The target is a DUF4279 domain-containing protein from Planococcaceae.

Target sequence: MEQTSFYTYIKLAGNDDFPLNEVTARLQIEPTEAWRVGDKVRPNSPLERFYTCWLYKIGPVKSLDVDDVLVPLYERFHSKVDSINALKEQYDLSVRIVVVIEIENGEKPALTIAPTFSQFASSMGAEIDIDLYAYAYSEVSHD

Starting nanobody, numbered sequentially along the chain: QVQLQESGGGLVQAGGSLRLSCAASGNIFRFYTMGWYRQAPGKEREFVAAISIDGRPRYADSVKGRFTISRDNAKNTVYLQMNSLKPEDTAVYYCASDELGYWGQGTQVTVSS

Predicted complex (target, then binder):
């Protein structure tokens, strides 16, 4: 039976191209995903990326506690706020934090955004976006 | 999964205008960069325009100055205003999200000489 899961990511995005390697160097964090405008979304897809993006993802994690992904994200990035803000201004980037929730079998999680996390997001001008998916119940096998 | 629905296509004479709309079944435009592609018969799909979450547009060179992309987050809708249409703009136009990795069903635009 599938279980409810979370993942979260922080992304730095520019409408214009910008040097992804400089972001990595200044943050001292390797992105989990990165792409440049015009890159193919998948190897054989005609769909191309609309913008350049540096992205770091935590998860997915099977859990009913959102802190299982938010706390690790905070721990990784809380000391990088000044560097992120400098990059934002230099390259005219947007910064967003997205929490993706995949609810299975009606197992809904509690969602709490602690003051520490909301202050962290706010310090970078980052909205916290919740992208929520509620899936249909799985059929249970009976033997 | 969020569904994308294009509308506003049709037949128009060269020099004319059309406005395409893309509506979503979920609230995706607040969270994602959105764009338009087109595919003429016998050709590959090609990029037309994209608009960032913050409303910053980007255009293919072939449509700059003639096409305008915009978004209305309150209506969960993205628009493509197409002016000074040419026969080479004839294509099926697709609304797309690169981050979600999929397209709408498309709307036909036919520009007659």
């Amino acid at each position: 039976m599938e279980q409810t899961s979370f993942y979260t990511y922080i992304k730095l995005a520019g409408n214009d191209d910008f040097p992804l390697n400089e972001v990595t160097a200044r943050l001292q964090i390797e992105p989990t995903e990165a792409w440049r405008v015009g890159d193919k979304v998948r190897p054989n897809s005609p769909l191309e990326r609309f913008y350049t993006c540096w992205l770091y993802k935590i998860g997915p994690v099977k859990s009913l506690d959102v802190d299982d992904v938010l706390v690790p994200l905070y721990e990784r990035f809380h000391s990088k706020v000044d560097s992120i803000n400098a990059l934002k201004e230099q390259y005219d980037l947007s910064v967003r934090i997205v929490v993706v929730i995949e609810i299975e079998n009606g197992e809904k999680p509690a969602l709490t955004i602690a003051p520490t996390f909301s202050q962290f997001a706010s310090s970078m001008g980052a909205e916290i976006d919740i992208d929520l998916y509620a899936y249909a119940y799985s059929e249970v096998s009976h033997d | 999964q969020v569904q994308l629905q294009e509308s506003g296509g049709g037949l128009v004479q060269a020099g004319g205008s059309l406005r395409l709309s893309c509506a979503a079944s979920g609230n995706i435009f607040r969270f994602y960069t959105m764009g338009w592609y087109r595919q003429a018969p016998g050709k590959e799909r090609e990029f037309v325009a994209a608009i960032s979450i913050d409303g910053r547009p980007r255009y293919a060179d072939s449509v700059k100055g003639r096409f305008t992309i915009s978004r209305d987050n309150a209506k969960n809708t993205v628009y493509l205003q197409m002016n000074s249409l040419k026969p080479e703009d004839t294509a099926v136009y697709y609304c797309a999200s690169d981050e979600l990795g999929y397209w709408g069903q498309g709307t036909q635009v036919t520009v007659s000489s």

All structures and effects on binding described here were computed, and none was measured in an experiment.

## Step 1: I28→R

The binder's I28, in CDR1, had no stable contact with the target. With I28→R, the binder was predicted to outbind the starting design, and it became the current lead. The arginine formed a salt bridge with the target's D131 and lay against its Y133. Reaching an acidic residue from an idle position probably outweighed the loss of the salt bridge between binder E99 and target K11.

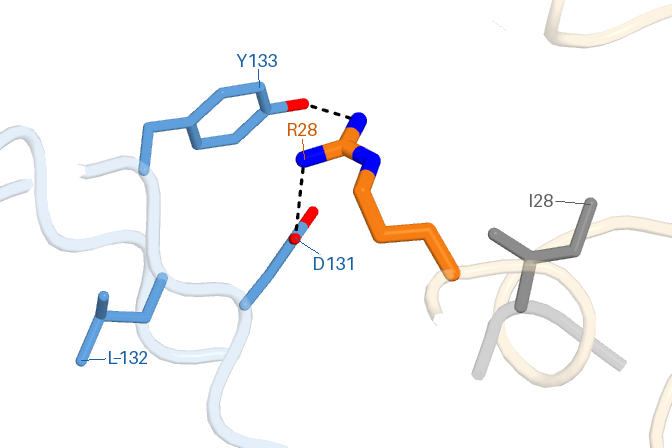
I28→R near target D131, L132 and Y133, with the old side chain gray, the new one orange and target residues blue. Each close-up shows one of several predicted models, with close polar atoms joined by dashes; the text counts only contacts that most of the models share.

## Step 2: T33→Y

The binder's T33, also in CDR1, rested against the target's F50 and Y51. T33→Y was likely a large improvement and was carried forward. Tyrosine kept both contacts and added a hydrogen bond to target N15, while binder D98 gained contact with target Y51. A broad ring probably suited the aromatic patch, with the hydroxyl serving the polar residue beside it.

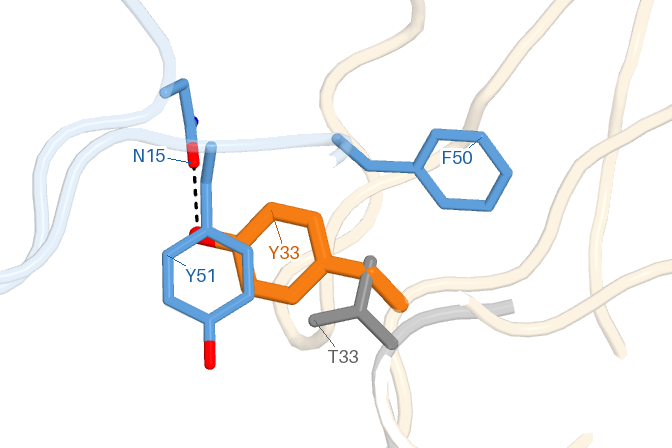
T33→Y with target N15, F50 and Y51.

## Step 3: R28→I

In the current lead, binder R28 formed salt bridges with target D129 and D131, though it lay near the like-charged target R96. The short version for the reversion R28→I: likely worse binding, so arginine stayed. Isoleucine again found no lasting contact. Binder R30 picked up a salt bridge to target D129, but this apparently could not replace a positive charge at position 28.

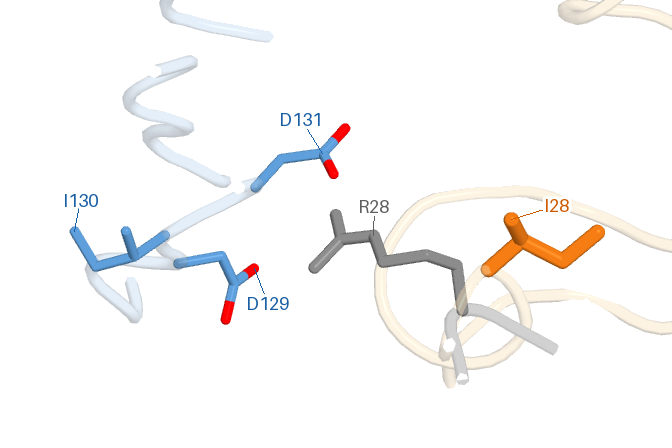
R28→I with target D129, I130 and D131.

## Step 4: S52→H

The binder's S52, in CDR2, only grazed the target's N15. With S52→H, predicted affinity fell, and serine was kept. Histidine pressed against target N15, and binder R58 gained contact with target V37. These added contacts did not explain the decline.

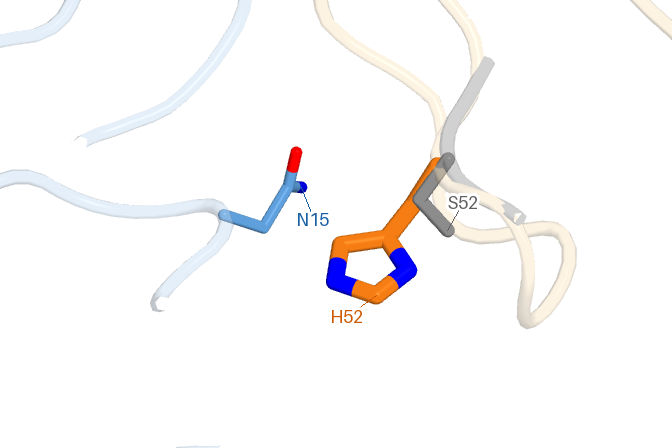
S52→H beside target N15.

## Step 5: R56→K

The binder's R56, in CDR2, lay against target N15 and formed salt bridges with target D16 and D92. Introduced into the current lead, R56→K produced essentially no change in predicted binding and was not adopted. Lysine kept the contacts with N15 and D92 but lost D16, suggesting that either positive side chain served and the second salt bridge added little.

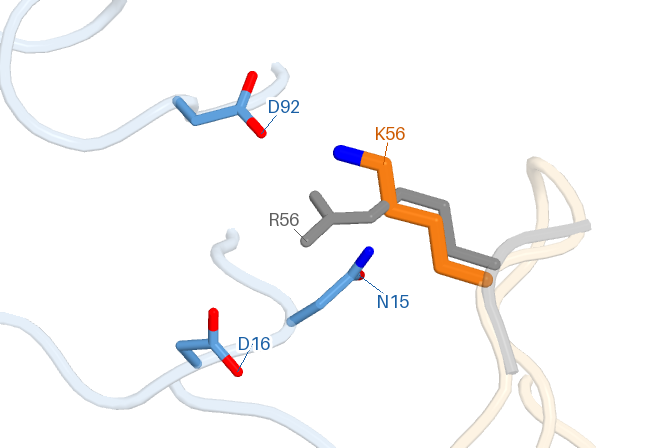
R56→K with target N15, D16 and D92.

## Step 6: F31→R

The binder's F31, in CDR1, sat against the target's R96 and D129. In the model, F31→R appeared to compromise binding and was dropped. Arginine formed a salt bridge with target D129 and a hydrogen bond to the backbone of target I130, but gave up the contact with R96. Binder R28 also lost its salt bridge to D129, so the new charge may have largely displaced an existing interaction.

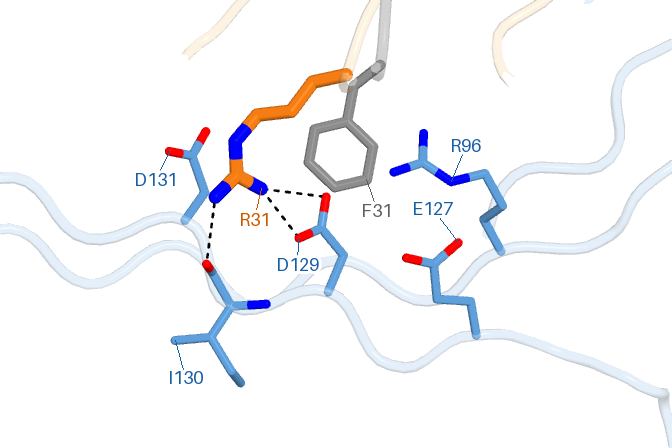
F31→R with target R96, E127, D129, I130 and D131.

## Step 7: F31→I

F31→I replaced the ring lying on target R96 and D129 with a branched aliphatic group. This binder was predicted to underperform the current lead, which was retained. Isoleucine made no persistent target contact, and binder R28 again lost its salt bridge to target D129. Hydrophobicity alone seemed insufficient without the ring's reach and flat shape.

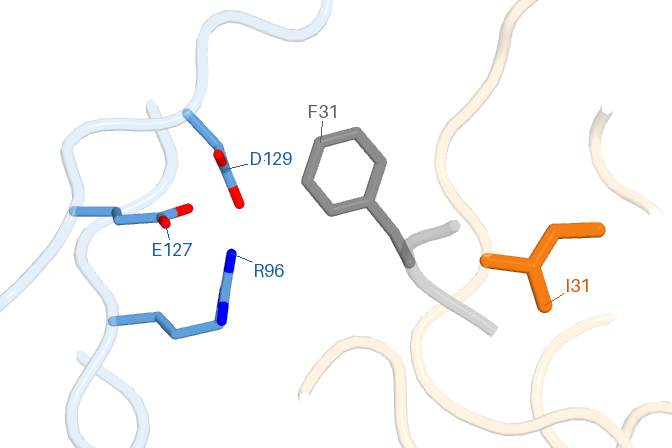
F31→I with target R96, E127 and D129.

## Step 8: A50→K

The binder's A50, in CDR2, touched the side of the patch formed by the target's F50. A50→K was likely an improvement and joined the current lead. Lysine kept that contact and added a hydrogen bond to the backbone of target F50. Elsewhere, binder R58 gained a salt bridge with target D16, while binder F47 lost contact with target F50. Lysine's long chain probably helped by providing packing while delivering its amine to a backbone carbonyl.

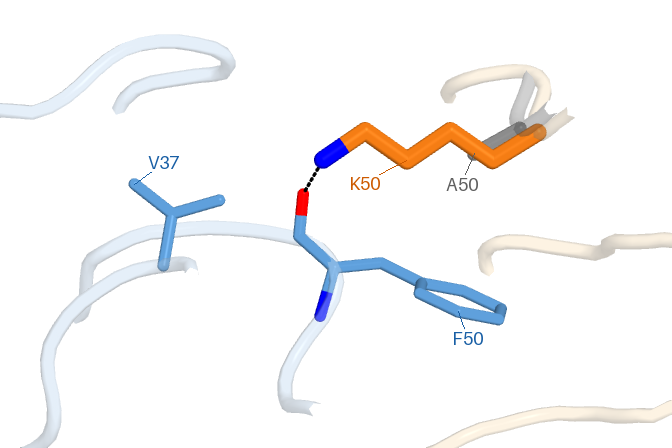
A50→K with target V37 and F50.

## Step 9: M34→R

The binder's M34, in CDR1, made only marginal contact with target F50. The short version for M34→R: likely much worse binding, so methionine stayed. The variant could not be placed reliably on the target, leaving no contacts to interpret. This position usually points into a nanobody's core, where a charge could disturb the support for CDR1.

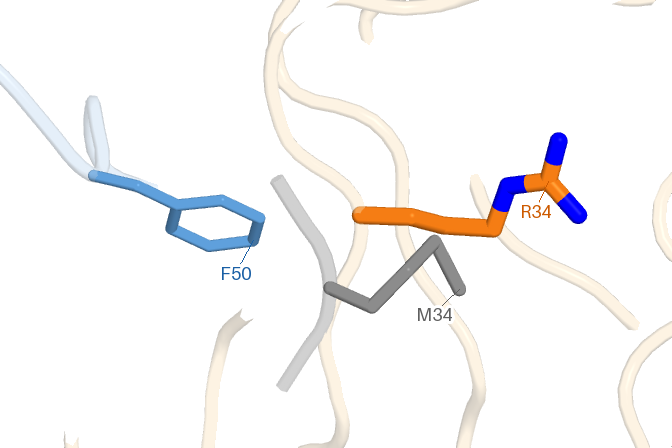
M34→R near target F50.

## Step 10: F31→N

F31→N put a small amide where the binder's ring had met target R96 and D129. Predicted affinity fell sharply, and the mutation was discarded. Asparagine formed hydrogen bonds with both residues, but these apparently could not substitute for the ring's packing. An exposed polar group gives up bonds to water on binding, so new hydrogen bonds need not bring a net gain.

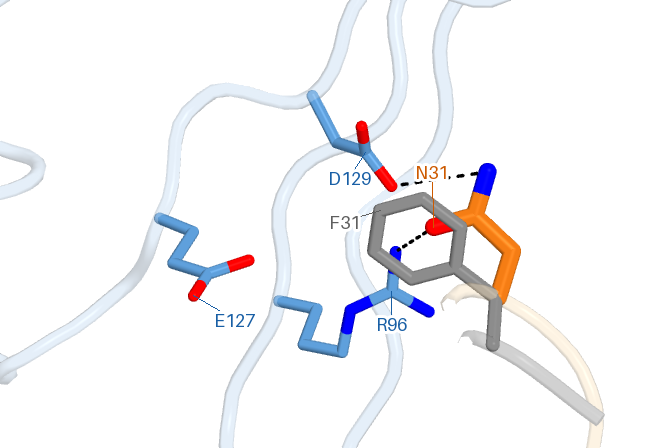
F31→N with target R96, E127 and D129.

## Step 11: M34→I

M34→I kept a hydrophobic side chain at the binder position that just brushed target F50. Introduced into the current lead, it produced a loss in predicted binding and was set aside. Isoleucine touched F50 just as lightly, but binder D98 lost contact with target Y51. As with arginine, the effect was probably indirect, with unbranched methionine better fitting the binder's interior.

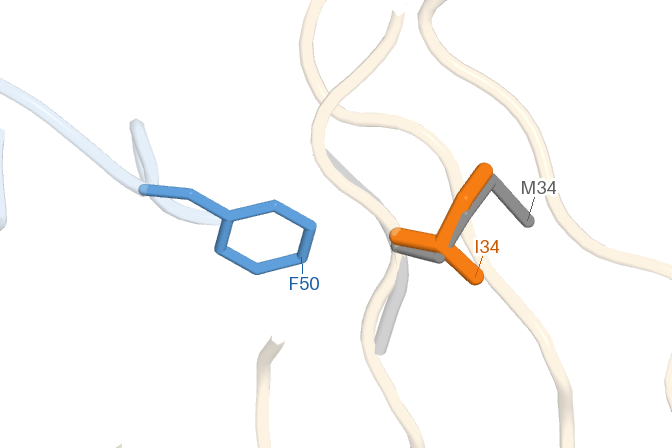
M34→I near target F50.

## Step 12: G35→L

The binder's G35, at the end of CDR1, scarcely contacted target F50. G35→L appeared to compromise modelled binding severely, so glycine was kept. Leucine packed against F50, and binder K50 and R56 gained hydrogen bonds with target N15. However, three hydrogen bonds disappeared: binder Y33 to target N15, binder Y37 to the target E48 backbone, and the binder G101 backbone to target R42. The added bulk probably shifted an already close fit.

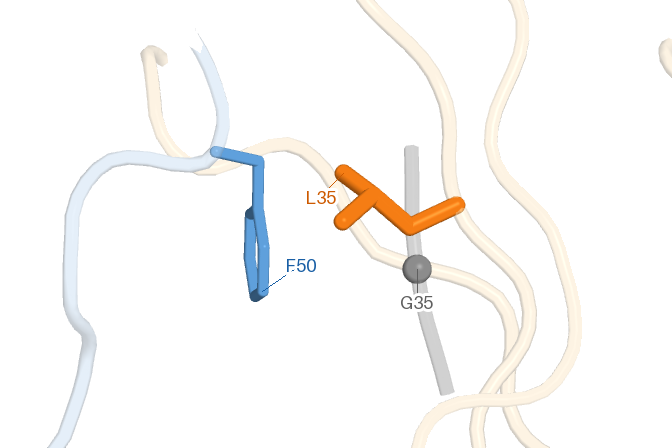
G35→L beside target F50.

## Step 13: F31→D

F31→D placed a negative charge at the binder position that packed on target R96 and D129. This binder was predicted to underperform the current lead by a wide margin and was not kept. Aspartate formed a salt bridge with R96 but sat near the like-charged D129. Repulsion may have contributed, although neutral asparagine had also fared very poorly, pointing to lost packing as the shared cause.

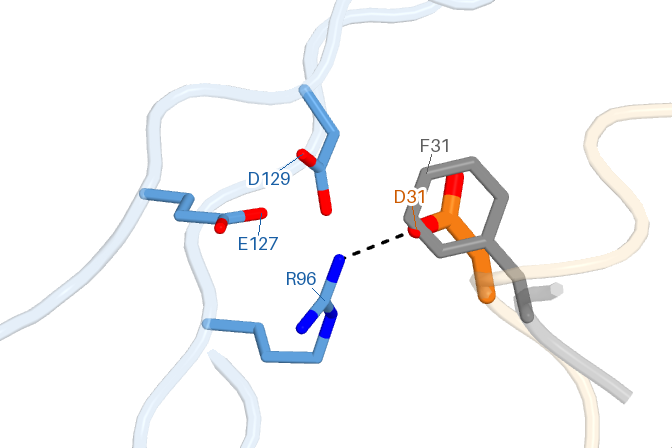
F31→D with target R96, E127 and D129.

## Step 14: F31→Q

F31→Q offered target R96 and D129 a longer amide in place of the binder's ring. It was likely a setback, and phenylalanine remained. Glutamine formed a hydrogen bond with R96 and lay against D129. Its extra length may explain why it cost less than asparagine or aspartate, though it still lacked an aromatic face.

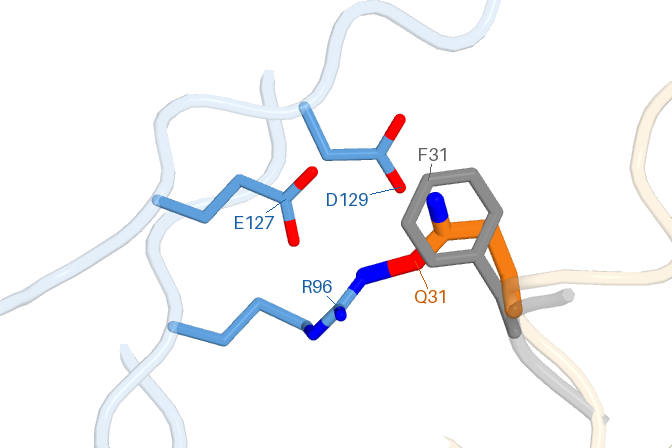
F31→Q with target R96, E127 and D129.

## Step 15: D98→E

The binder's D98, in CDR3, nestled against target R49, F50 and Y51 and formed a hydrogen bond with the F50 backbone. The short version for D98→E: likely far worse binding, so aspartate stayed. Glutamate kept all those contacts, but binder Y37 lost its hydrogen bond to the target E48 backbone, as in G35→L. One extra methylene may have been enough to strain the fit around this target loop.

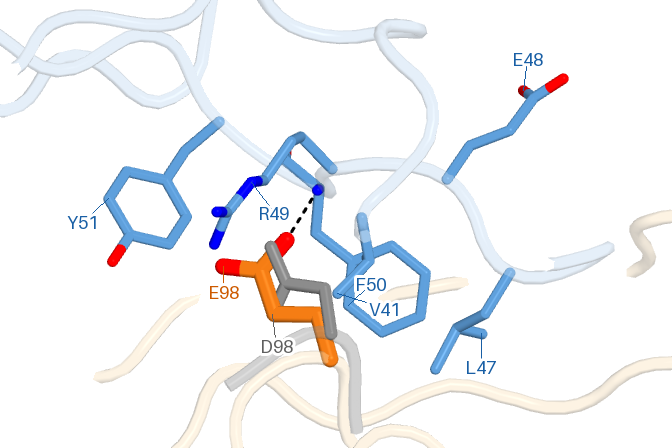
D98→E with target V41, L47, E48, R49, F50 and Y51.

## Step 16: S97→I

The binder's S97, in CDR3, lightly touched target L47 and F50. With S97→I, predicted affinity fell steeply, and serine was retained. Isoleucine only grazed L47 and no longer touched F50. So small a change in contacts did not account for the size of the loss, though a branched side chain may have crowded the base of CDR3.

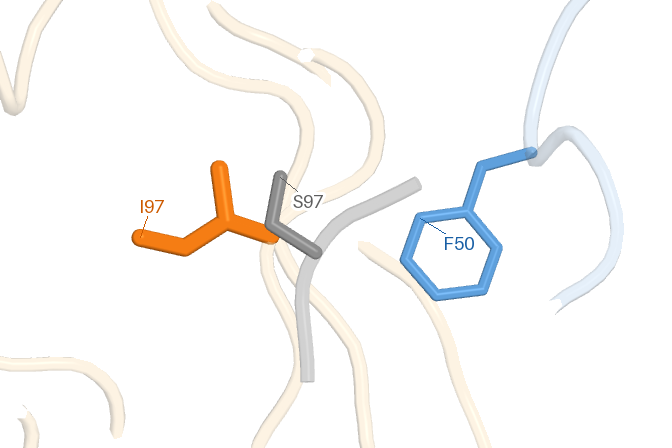
S97→I near target F50.

## Step 17: Y33→R

The binder's Y33 lay against target F50 and Y51 and formed a hydrogen bond with target N15. Introduced into the current lead, Y33→R produced a large loss in predicted binding and was rejected. No dependable binding pose emerged, so arginine's contacts were unknown. Together with threonine's poorer showing, this suggested that the site favored a ring over either a small polar group or a long charged one.

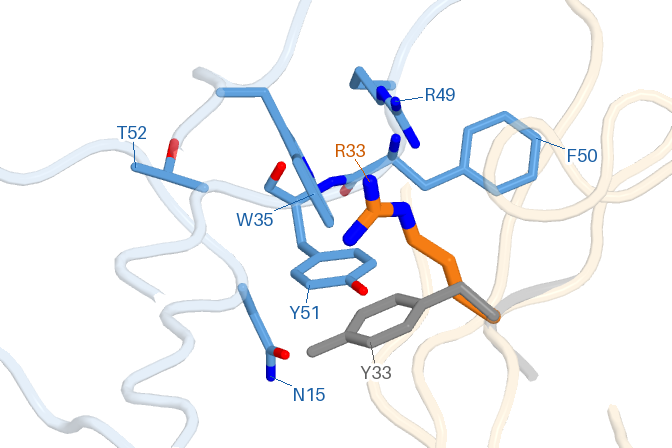
Y33→R, laid onto the earlier design's pose, with target N15, W35, R49, F50, Y51 and T52.

## The resulting design

The best design carried I28→R, T33→Y and A50→K. It was predicted to bind far better than the starting nanobody, with a confidently modelled interface.

Final sequence: QVQLQESGGGLVQAGGSLRLSCAASGNRFRFYYMGWYRQAPGKEREFVAKISIDGRPRYADSVKGRFTISRDNAKNTVYLQMNSLKPEDTAVYYCASDELGYWGQGTQVTVSS

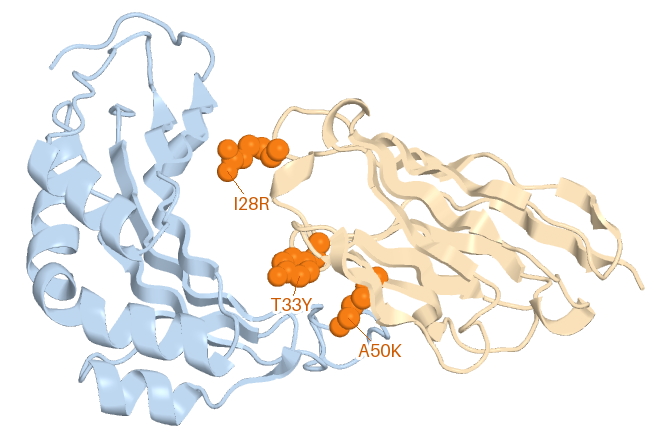
The final complex, with the target pale blue, the binder pale orange and side chains that differ from the start as orange spheres.

## What this target wants

The predictions favored a close fit around the target loop from P46 to Y51, centered on its F50. On the binder, that meant tyrosine at 33 for aromatic packing and a hydrogen bond, lysine at 50 to reach the target backbone, and a short aspartate at 98. Framework residues Y37 and W103 also held this loop in the model, although neither was varied.

At the target strands, the predictions favored arginine at binder position 28, paired with target D129 and D131, and phenylalanine at 31, lying on target R96 and D129. Either arginine or lysine served at binder position 56, opposite target D92.

They disfavored added bulk at binder positions 35, 52, 97 and 98, and both replacements tried for M34. Above all, they argued against trading the rings at 31 and 33 for polar or charged side chains, even where, as at 31, the exchange created new hydrogen bonds or salt bridges.